The starting design was an antibody Fv modelled against nicotinic acid mononucleotide adenyltransferase from Flavobacterium, with both its heavy chain (HC) and light chain (LC) on the target. Nothing was measured: all structures and outcomes here were computed predictions.

Target sequence: MLNRKFIFTIAVIISILGCKSKTNQMINHQREGRWVTMDTLDSIYITKGKYRKNAEIGTWKYLYNGRIVKKEKYRNRVCKTTFYHPNGKIMKQGYTKLDSDANEDHWYYFGKWSFYDSKEKLDSVKIYEKENF

Starting design: VH: QVQLVQSGAEVKKPGSSVKVSCKASGGSLNLFAVSWVRQAPGQGLEWMGGIIIDKGRKNYAQKFQGRVTITADESTSTAYMELSSLRSEDTAVYYCARQKDFYSYALDIWGQGTMVTVSS VL: DIQMTQSPSTLSASVGDRVTITCRASRDIDNELAWYQQKPGKAPKLLIYLASKLESGVPSRFSGSGSGTEFTLTISSLQPDDFATYYCQQGFGSPRWTFGGGTKVEIK

A model of the two together, with the target as the first chain:
Amino acid sequence: MLNRKFIFTIAVIISILGCKSKTNQMINHQREGRWVTMDTLDSIYITKGKYRKNAEIGTWKYLYNGRIVKKEKYRNRVCKTTFYHPNGKIMKQGYTKLDSDANEDHWYYFGKWSFYDSKEKLDSVKIYEKENF
Amino acid sequence: QVQLVQSGAEVKKPGSSVKVSCKASGGSLNLFAVSWVRQAPGQGLEWMGGIIIDKGRKNYAQKFQGRVTITADESTSTAYMELSSLRSEDTAVYYCARQKDFYSYALDIWGQGTMVTVSS
Amino acid sequence: DIQMTQSPSTLSASVGDRVTITCRASRDIDNELAWYQQKPGKAPKLLIYLASKLESGVPSRFSGSGSGTEFTLTISSLQPDDFATYYCQQGFGSPRWTFGGGTKVEIK
């Protein structure tokens, strides 16, 4: 359970930044521009990045209590994805791809993925094939 | 304590549909996958599908494609599962469960379950 | 879809016994495997995530190991509260997620 004072402080800070930077906009019923989303059920989880017509573009960051957990760098439907150890060093990285049809989304790892120990020493490499759905 | 609260038990006739709701208690649940998992009496757990509410990304188990529709209302942090063309074999407890964190798709918080009984 | 084969389906044991349950994935899922405990009439409870990480509040007699395709759940000294059904679940990336068939641990 988050402290009421802490929640209020975060909301005020986000509101001030939102007014000045035009975050969390909907244009023609689609997400557009800079977006910051927070979830506070049992911990503070934040995602931030940019949308264009509901599609993620550029760099997206995923934070747990202010610490980076995952970063995604979109180039169309292909995404360079990096996960981080709790100490901020790279845990694993490679590519993901998003294929969508009318009813569902198919997200999958593909190509070369590199895995690192907590000191960022290369531990293993795996090659993932395209997933069939 | 964080909880997922599901809609109440339902009794349905064969050929009809059921829609079960799942709402997070005390906050927003939009950033994580919400999975639907069912369990027929005396049987194991069966993953049906899931949705990441914030991104609208959804997947379905192959067995349920064409009969299950998973949706969400981001403003209320509520996920829905609708199963159509019900049969007696669909008699089960239906659970919703949330993804633990951004590292793992393990399911750490489960709803209380919704009993759906399909009988003529 | 990734098939999860869990064994044994049923296991009889006494308090104090070491219990080992296994789970095999039909393809390499790295460490993206979870273990759950379920008691009759209750929702499943997460025990282990990422193959080997103990969920908060779970007793240290539970441990998980394995990677790739072979995984185990071990209860080092079975307690009365541990008579339940156990499930593995793969949460690997984009494939449709699946559960193992379950292992019922019964009192001998």
């Amino acid at each position: 359970m988050l402290n009421r004072k802490f929640i209020f402080t975060i909301a005020v800070i986000i509101s001030i930044l939102g007014c000045k930077s035009k975050t969390n906009q909907m244009i023609n019923h689609q997400r557009e521009g800079r977006w910051v989303t927070m979830d506070t059920l049992d911990s503070i989880y934040i995602t931030k990045g940019k949308y264009r017509k509901n599609a993620e573009i550029g760099t997206w960051k995923y934070l747990y209590n202010g610490r980076i957990v995952k970063k995604e760098k979109y180039r169309n439907r292909v995404c360079k994805t990096t996960f981080y150890h709790p100490n901020g060093k790279i845990m694993k990285q490679g590519y993901t791809k998003l294929d969508s049809d009318a009813n569902e989304d198919h997200w999958y790892y593909f190509g070369k993925w590199s895995f690192y120990d907590s000191k960022e020493k290369l531990d293993s490499v795996k090659i993932y094939e395209k997933e069939n759905f | 304590q964080v909880q997922l609260v599901q809609s109440g038990a339902e009794v349905k006739k064969p050929g009809s549909s059921v829609k079960v709701s799942c709402k997070a208690s005390g906050g927003s649940l939009n950033l994580f996958a919400v999975s639907w998992v069912r369990q027929a009496p005396g049987q194991g757990l069966e993953w049906m599908g899931g949705i990441i509410i914030d991104k609208g990304r959804k997947n379905y188990a192959q067995k349920f494609q064409g009969r299950v529709t998973i949706t969400a209302d981001e403003s209320t942090s509520t996920a829905y599962m609708e199963l159509s063309s019900l049969r007696s074999e669909d008699t089960a407890v239906y659970y919703c469960a949330r993804q633990k964190d951004f590292y793992s798709y393990a399911l750490d918080i489960w709803g209380q379950g919704t009993m759906v009984t399909v009988s003529s | 879809d990734i098939q999860m084969t869990q064994s044994p389906s049923t296991l009889s044991a006494s308090v104090g016994d070491r219990v080992t349950i296994t789970c095999r994935a039909s393809r390499d899922i790295d460490n993206e495997l979870a273990w759950y405990q379920q008691k009759p009439g209750k929702a499943p409870k997460l025990l282990i995530y990422l193959a080997s990480k103990l969920e908060s509040g779970v007793p240290s007699r539970f441990s998980g190991s394995g990677s790739g395709t072979e995984f185990t759940l071990t209860i080092s000294s079975l307690q009365p509260d541990d008579f339940a059904t156990y499930y593995c679940q793969q949460g690997f990336g984009s494939p449709r997620w699946t559960f193992g068939g379950g292992t019922k641990v019964e009192i001998k």

Numbering is sequential along each chain, and residues without an HC or LC label belong to the target. CDR-H1 lay against T37, M38, D39 and Y45, while CDR-H2 paired charges with R31 and E56. CDR-H3 set aromatic rings against Y45, Y62, V69, M91 and W107. The LC met K92, K126 and an aromatic surface including Y109, F115 and F133. Each mutant was built on the best design so far, called the baseline.

## HC R57S with HC F102E

In CDR-H2, HC R57 had formed a salt bridge with E56, hydrogen-bonded to Y74 and touched D105. In CDR-H3, HC F102 had nestled among Y45, T47, Y62 and V69. Predicted binding strength for the double mutant was far lower than for the baseline.

Serine kept only the D105 contact. Glutamate still met Y45 and Y62 and paired with K70, but lost T47 and V69. Placing a charge in this largely nonpolar patch was probably costly, although neither mutation was tested alone.

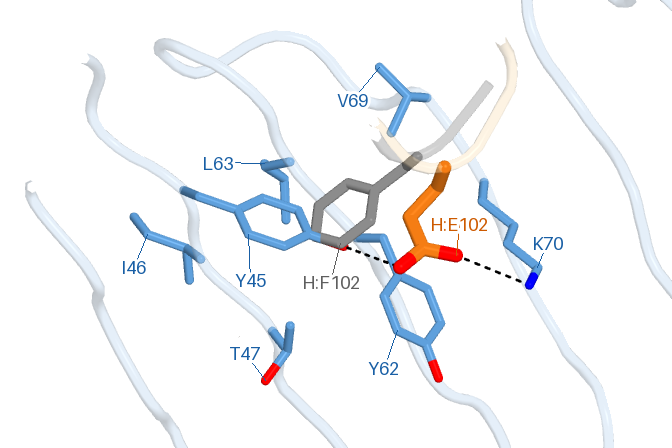
HC F102E near Y45, T47, Y62, V69 and K70, with the old side chain gray, the new one orange and target residues blue. Only one of the repeated predictions is pictured each time, with dashes for its possible hydrogen bonds; some don't hold up in repeat predictions, and the text doesn't count them.

## HC K100F

HC K100 in CDR-H3 had only grazed Y45. Relative to the baseline, phenylalanine lowered predicted affinity. The ring found no additional packing, and hydrogen bonds from LC E32 to Y109 and LC S94 to W107 disappeared, suggesting an indirect effect.

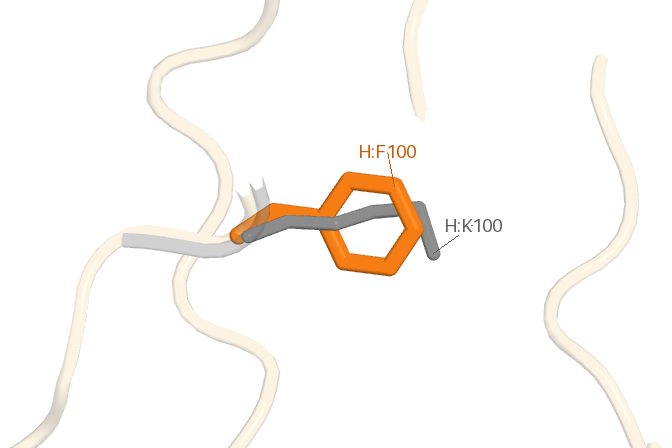
HC K100F, with no target residue close enough to draw.

## HC K55Y

HC K55 in CDR-H2 had paired with E56 and lain against Y62, hydrogen-bonding to it. The tyrosine mutant was predicted to bind far less strongly than the baseline. Its ring met W107 and the pose shifted, removing contacts with T37 and L41. The bulky ring may not have fitted the original arrangement.

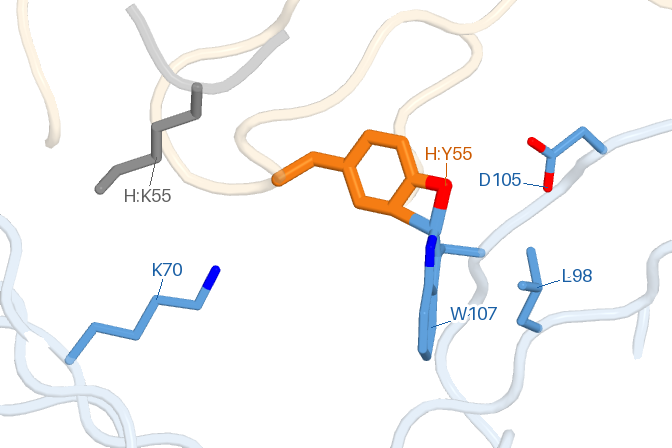
HC K55Y near K70, L98, D105 and W107, with the old binder laid onto the new pose.

## LC R96K

LC R96 in CDR-L3 had formed a salt bridge with E104 and rested on F133. With lysine, computed binding strength seemed level with the baseline. The salt bridge survived, the F133 contact went, and HC Y103 gained a hydrogen bond to R67. Lysine was apparently an adequate substitute, but was not adopted.

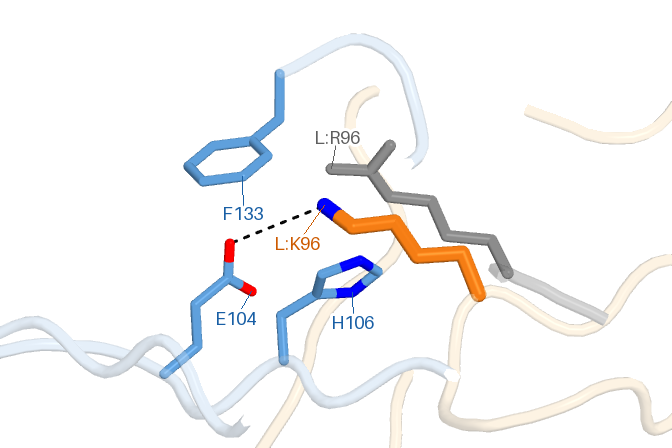
LC R96K near E104, H106 and F133.

## LC D30H

LC D30 in CDR-L1 had touched F115 and paired with K126. Histidine raised predicted affinity above the baseline and was carried forward. It kept the F115 contact but lost the salt bridge, and LC S94 lost its hydrogen bond to W107. A ring may have suited F115 better than a carboxylate, though the contacts alone did not explain the gain.

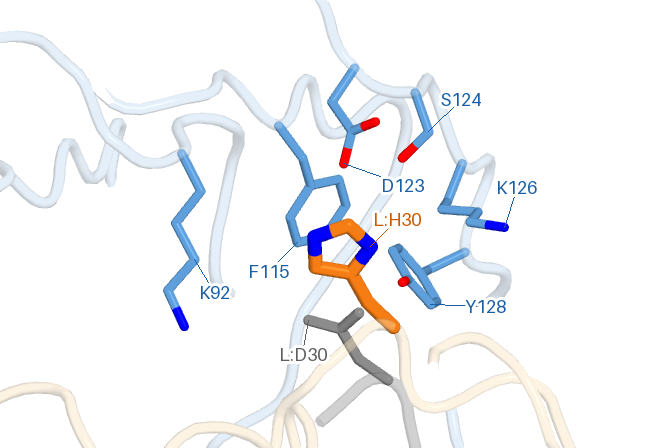
LC D30H near F115, D123, K126 and Y128.

## LC S94T

LC S94 in CDR-L3 now only skimmed W107, Y108 and F133. The threonine mutant was expected to bind about as strongly as the baseline, which stayed unchanged. Threonine remained equally peripheral, so its extra methyl group probably had little to engage. HC Y103 lost contact with M91 at no evident cost.

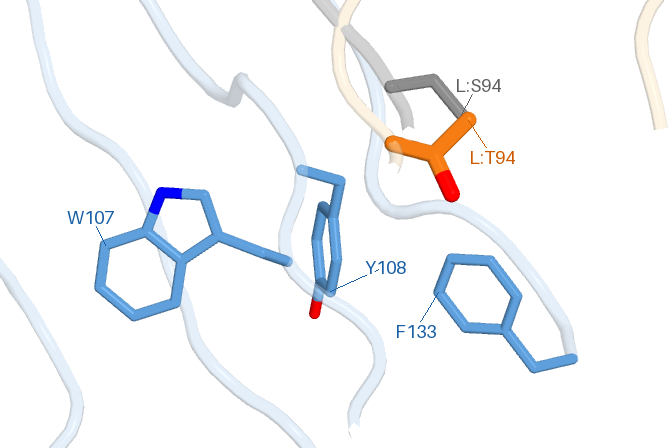
LC S94T near W107, Y108 and F133.

## HC S28T with LC P95S

HC S28 in CDR-H1 had hydrogen-bonded to D39, and LC P95 in CDR-L3 had leaned on W107. Modelled binding strength was higher than for the baseline, and both mutations were kept.

Threonine preserved the D39 bond, while the new serine hydrogen-bonded to H106 and touched F133. Elsewhere, the HC gained contacts with L41, D42 and K92, and LC G93 lost a backbone bond to Y109. The added contacts may have helped, but neither mutation could be credited separately.

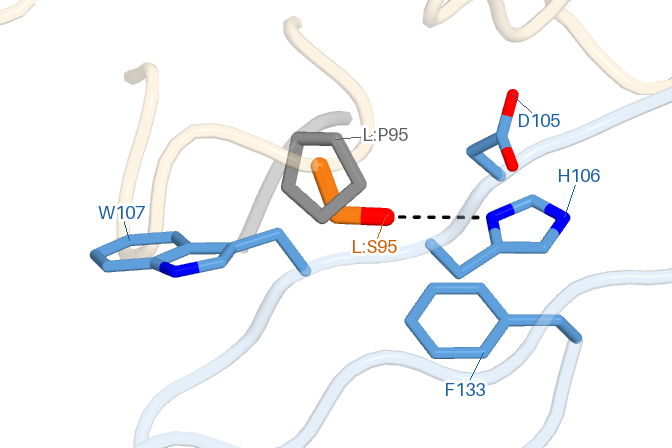
LC P95S near D105, H106, W107 and F133.

## HC D54Y

HC D54 in CDR-H2 had held R31 through a salt bridge and a backbone hydrogen bond. Tyrosine lowered computed affinity relative to the baseline. It made backbone hydrogen bonds to R31 and Y51 and lay against T37, T47 and Y62. This wider packing apparently failed to repay the lost charge pair and the contacts lost elsewhere, including those with I46 and between HC V2 and D42.

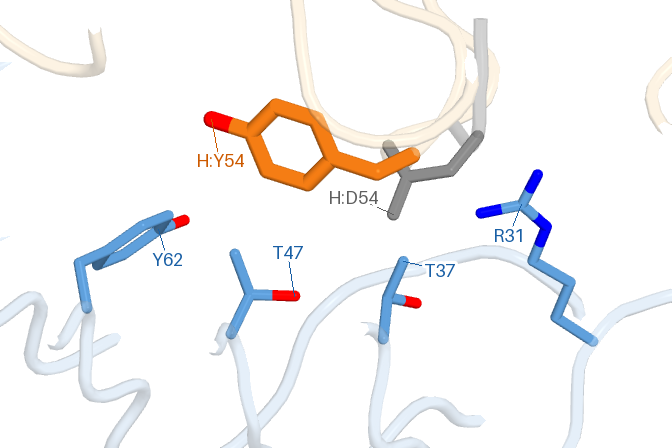
HC D54Y near R31, T37, T47 and Y62.

## LC S94T beside LC S95

In the updated CDR-L3, LC S94 had rested against W107. The threonine mutant was predicted to bind about as strongly as the baseline and was not retained. It merely brushed W107 and Y108, again suggesting that this side chain contributed little.

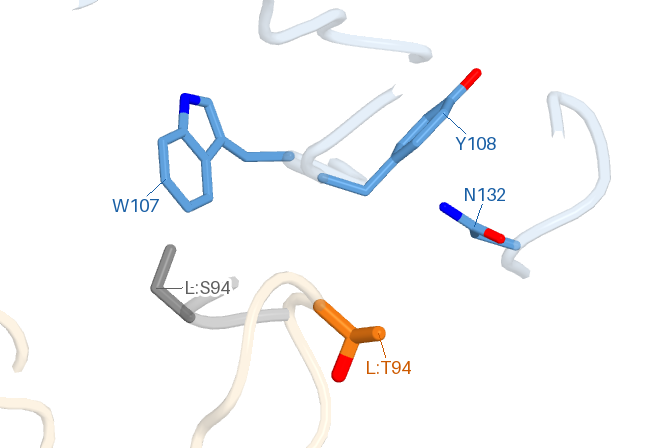
LC S94T near W107, Y108 and N132, with the old binder laid onto the new pose.

## LC E32I

LC E32 in CDR-L1 had paired with K92 and both touched and hydrogen-bonded to Y109. With isoleucine, predicted binding strength was lower than for the baseline. The new side chain scarcely reached K92, and HC Y103 lost its backbone bond to that lysine. The site probably needed polar interactions that a hydrocarbon could not supply.

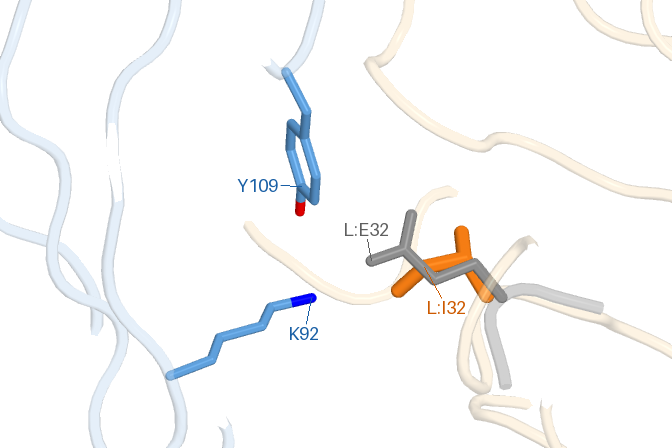
LC E32I near K92 and Y109.

## HC F32L

HC F32 in CDR-H1 had lain against D39 and Y45. Leucine raised modelled affinity, and this mutant became the baseline.

Leucine itself kept only Y45, but HC T28 gained a backbone hydrogen bond with T40, HC L29 reached L41, and LC G93 regained its bond with Y109. Losses included the salt bridge from LC R96 to E104. The smaller side chain may have let CDR-H1 settle more closely along the target.

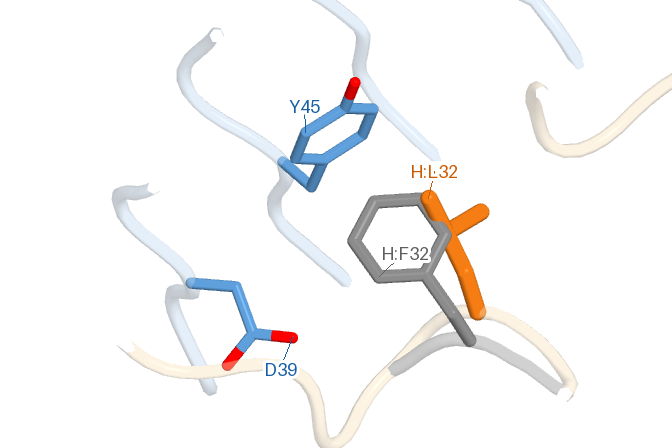
HC F32L near D39 and Y45.

## HC Y105E

HC Y105 in CDR-H3 had rested on W107. The glutamate mutant was computed to bind about as strongly as the baseline and was not kept. Glutamate made no lasting target contact, and LC E32 lost its packing against Y109. The tyrosine ring therefore appeared dispensable.

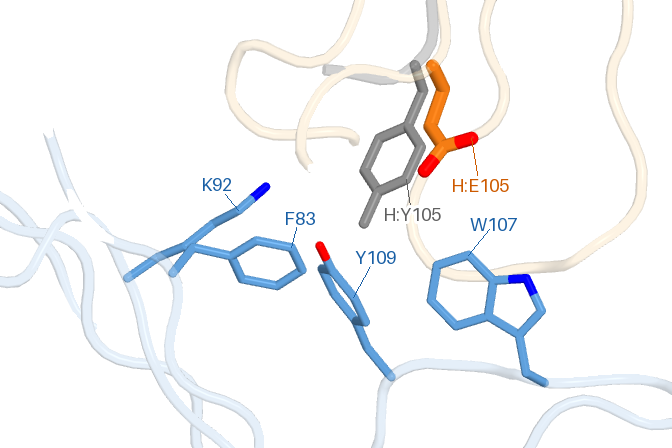
HC Y105E near F83, K92, W107 and Y109.

## HC G26D

HC G26 in CDR-H1 had sat just within reach of T40 and L41. Aspartate left predicted affinity near the baseline and was not adopted. Although contacts elsewhere shifted around L41, D42 and E104, it stayed at the rim, where a charge was probably easy to accommodate.

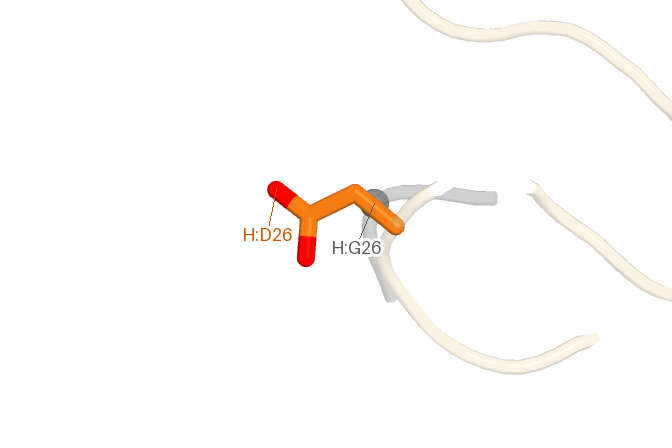
HC G26D, with no target residue close enough to draw.

## HC G56V with HC Y105W

HC G56 in CDR-H2 had grazed the target's D105, while HC Y105 had contacted W107. The double mutant was expected to bind about as strongly as the baseline, and neither mutation was retained.

Valine remained marginal. Tryptophan spread across F83, W107 and Y109 and hydrogen-bonded to Y109, but CDR-L3 lost its backbone bonds with W107 and Y109. These gains and losses may have cancelled.

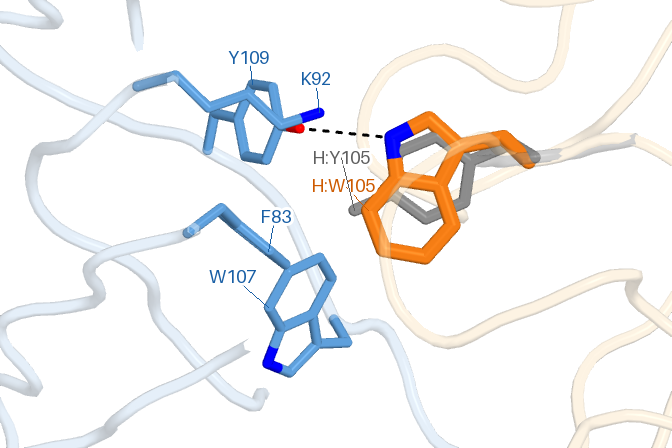
HC Y105W near F83, K92, W107 and Y109.

## HC K55T

By this stage, HC K55 paired with E56 and hydrogen-bonded to Y51. With threonine, modelled binding strength seemed level with the baseline, so lysine stayed. Threonine hardly reached either partner, while LC R96 regained its salt bridge with E104. This tolerance suggested that tyrosine's bulk, more than the missing charge, had caused the earlier drop, although the baselines differed.

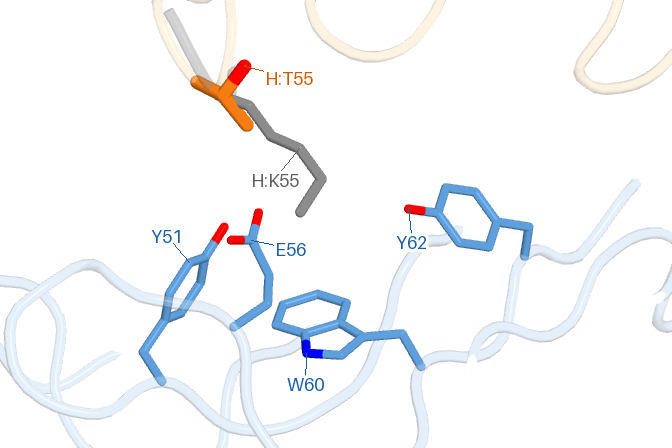
HC K55T near Y51, E56, W60 and Y62.

## LC S95P

LC S95 had touched and hydrogen-bonded to H106 and shared a backbone bond with W107. Restoring proline kept computed affinity about at baseline, and serine was retained. Proline, lacking both a hydroxyl and a backbone NH, kept only the H106 packing. The serine's bonds thus seemed inessential here, hinting that HC S28T had mattered more in the earlier pair.

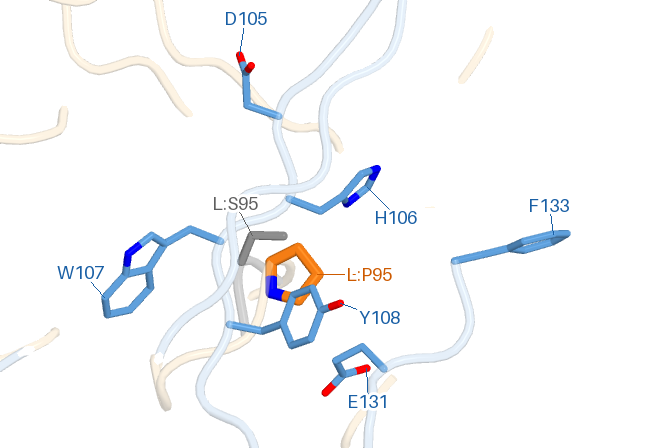
LC S95P near H106, W107, Y108 and F133.

## HC T28W

HC T28 had hydrogen-bonded to D39 and, backbone to backbone, to T40. The tryptophan mutant was predicted to bind about as strongly as the baseline and was not adopted. The T40 bond persisted and the ring lay against D39, perhaps compensating for the lost side-chain hydrogen bond.

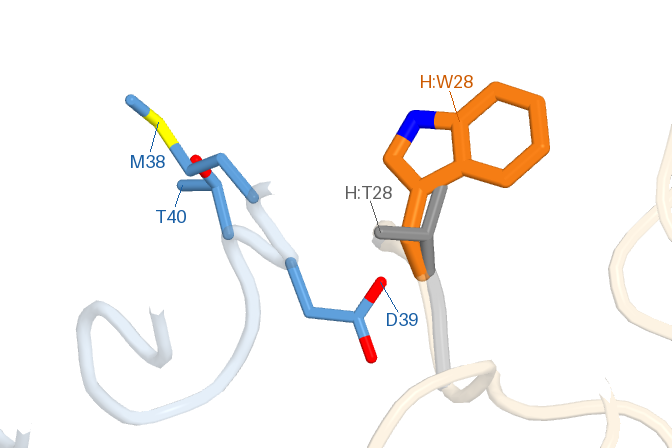
HC T28W near M38, D39 and T40.

## The resulting design

The best design combined HC S28T, HC F32L, LC D30H and LC P95S. It was predicted to bind far more strongly than the start, and its interface was modelled with confidence.

Final design: VH: QVQLVQSGAEVKKPGSSVKVSCKASGGTLNLLAVSWVRQAPGQGLEWMGGIIIDKGRKNYAQKFQGRVTITADESTSTAYMELSSLRSEDTAVYYCARQKDFYSYALDIWGQGTMVTVSS VL: DIQMTQSPSTLSASVGDRVTITCRASRDIHNELAWYQQKPGKAPKLLIYLASKLESGVPSRFSGSGSGTEFTLTISSLQPDDFATYYCQQGFGSSRWTFGGGTKVEIK

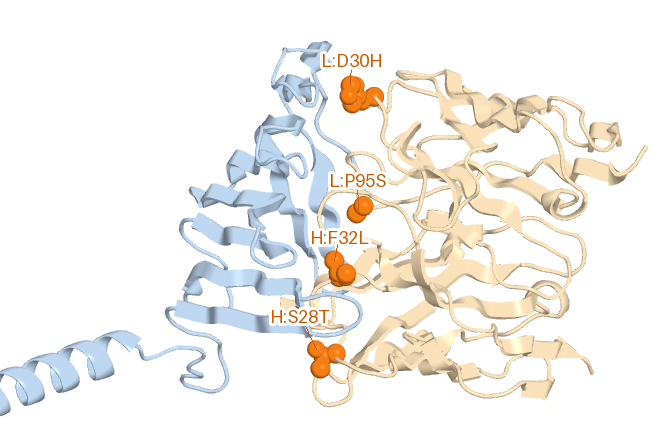
The final complex, with the target pale blue, the binder pale orange and side chains that differ from the start as orange spheres.

## What the predictions favored

In the HC, the predictions favored nonpolar packing flanked by charge pairs. HC L31 covered T37 to D39 and Y45 to T47, with leucine preferred to phenylalanine at HC 32. Aromatic HC F102 and HC Y103 covered the patch around Y62, V69, F83 and M91. Acidic HC D54 faced R31, and basic HC R57 faced E56, although HC R57 and HC F102 were only tested together. In the LC, the models preferred glutamate at LC 32 for K92 and Y109, and histidine over aspartate at LC 30 beside F115.

The predictions argued against trading the acids at HC 54 or LC 32 for hydrophobic bulk, placing aromatic rings at HC 55 or HC 100, and giving up HC R57 and HC F102 together. HC positions 26, 28, 56 and 105 and LC positions 94 to 96 tolerated the alternatives tried. Larger side chains with extra contacts did not reliably raise predicted affinity, whereas a smaller one at HC 32 did, apparently by letting the neighboring backbone meet the target.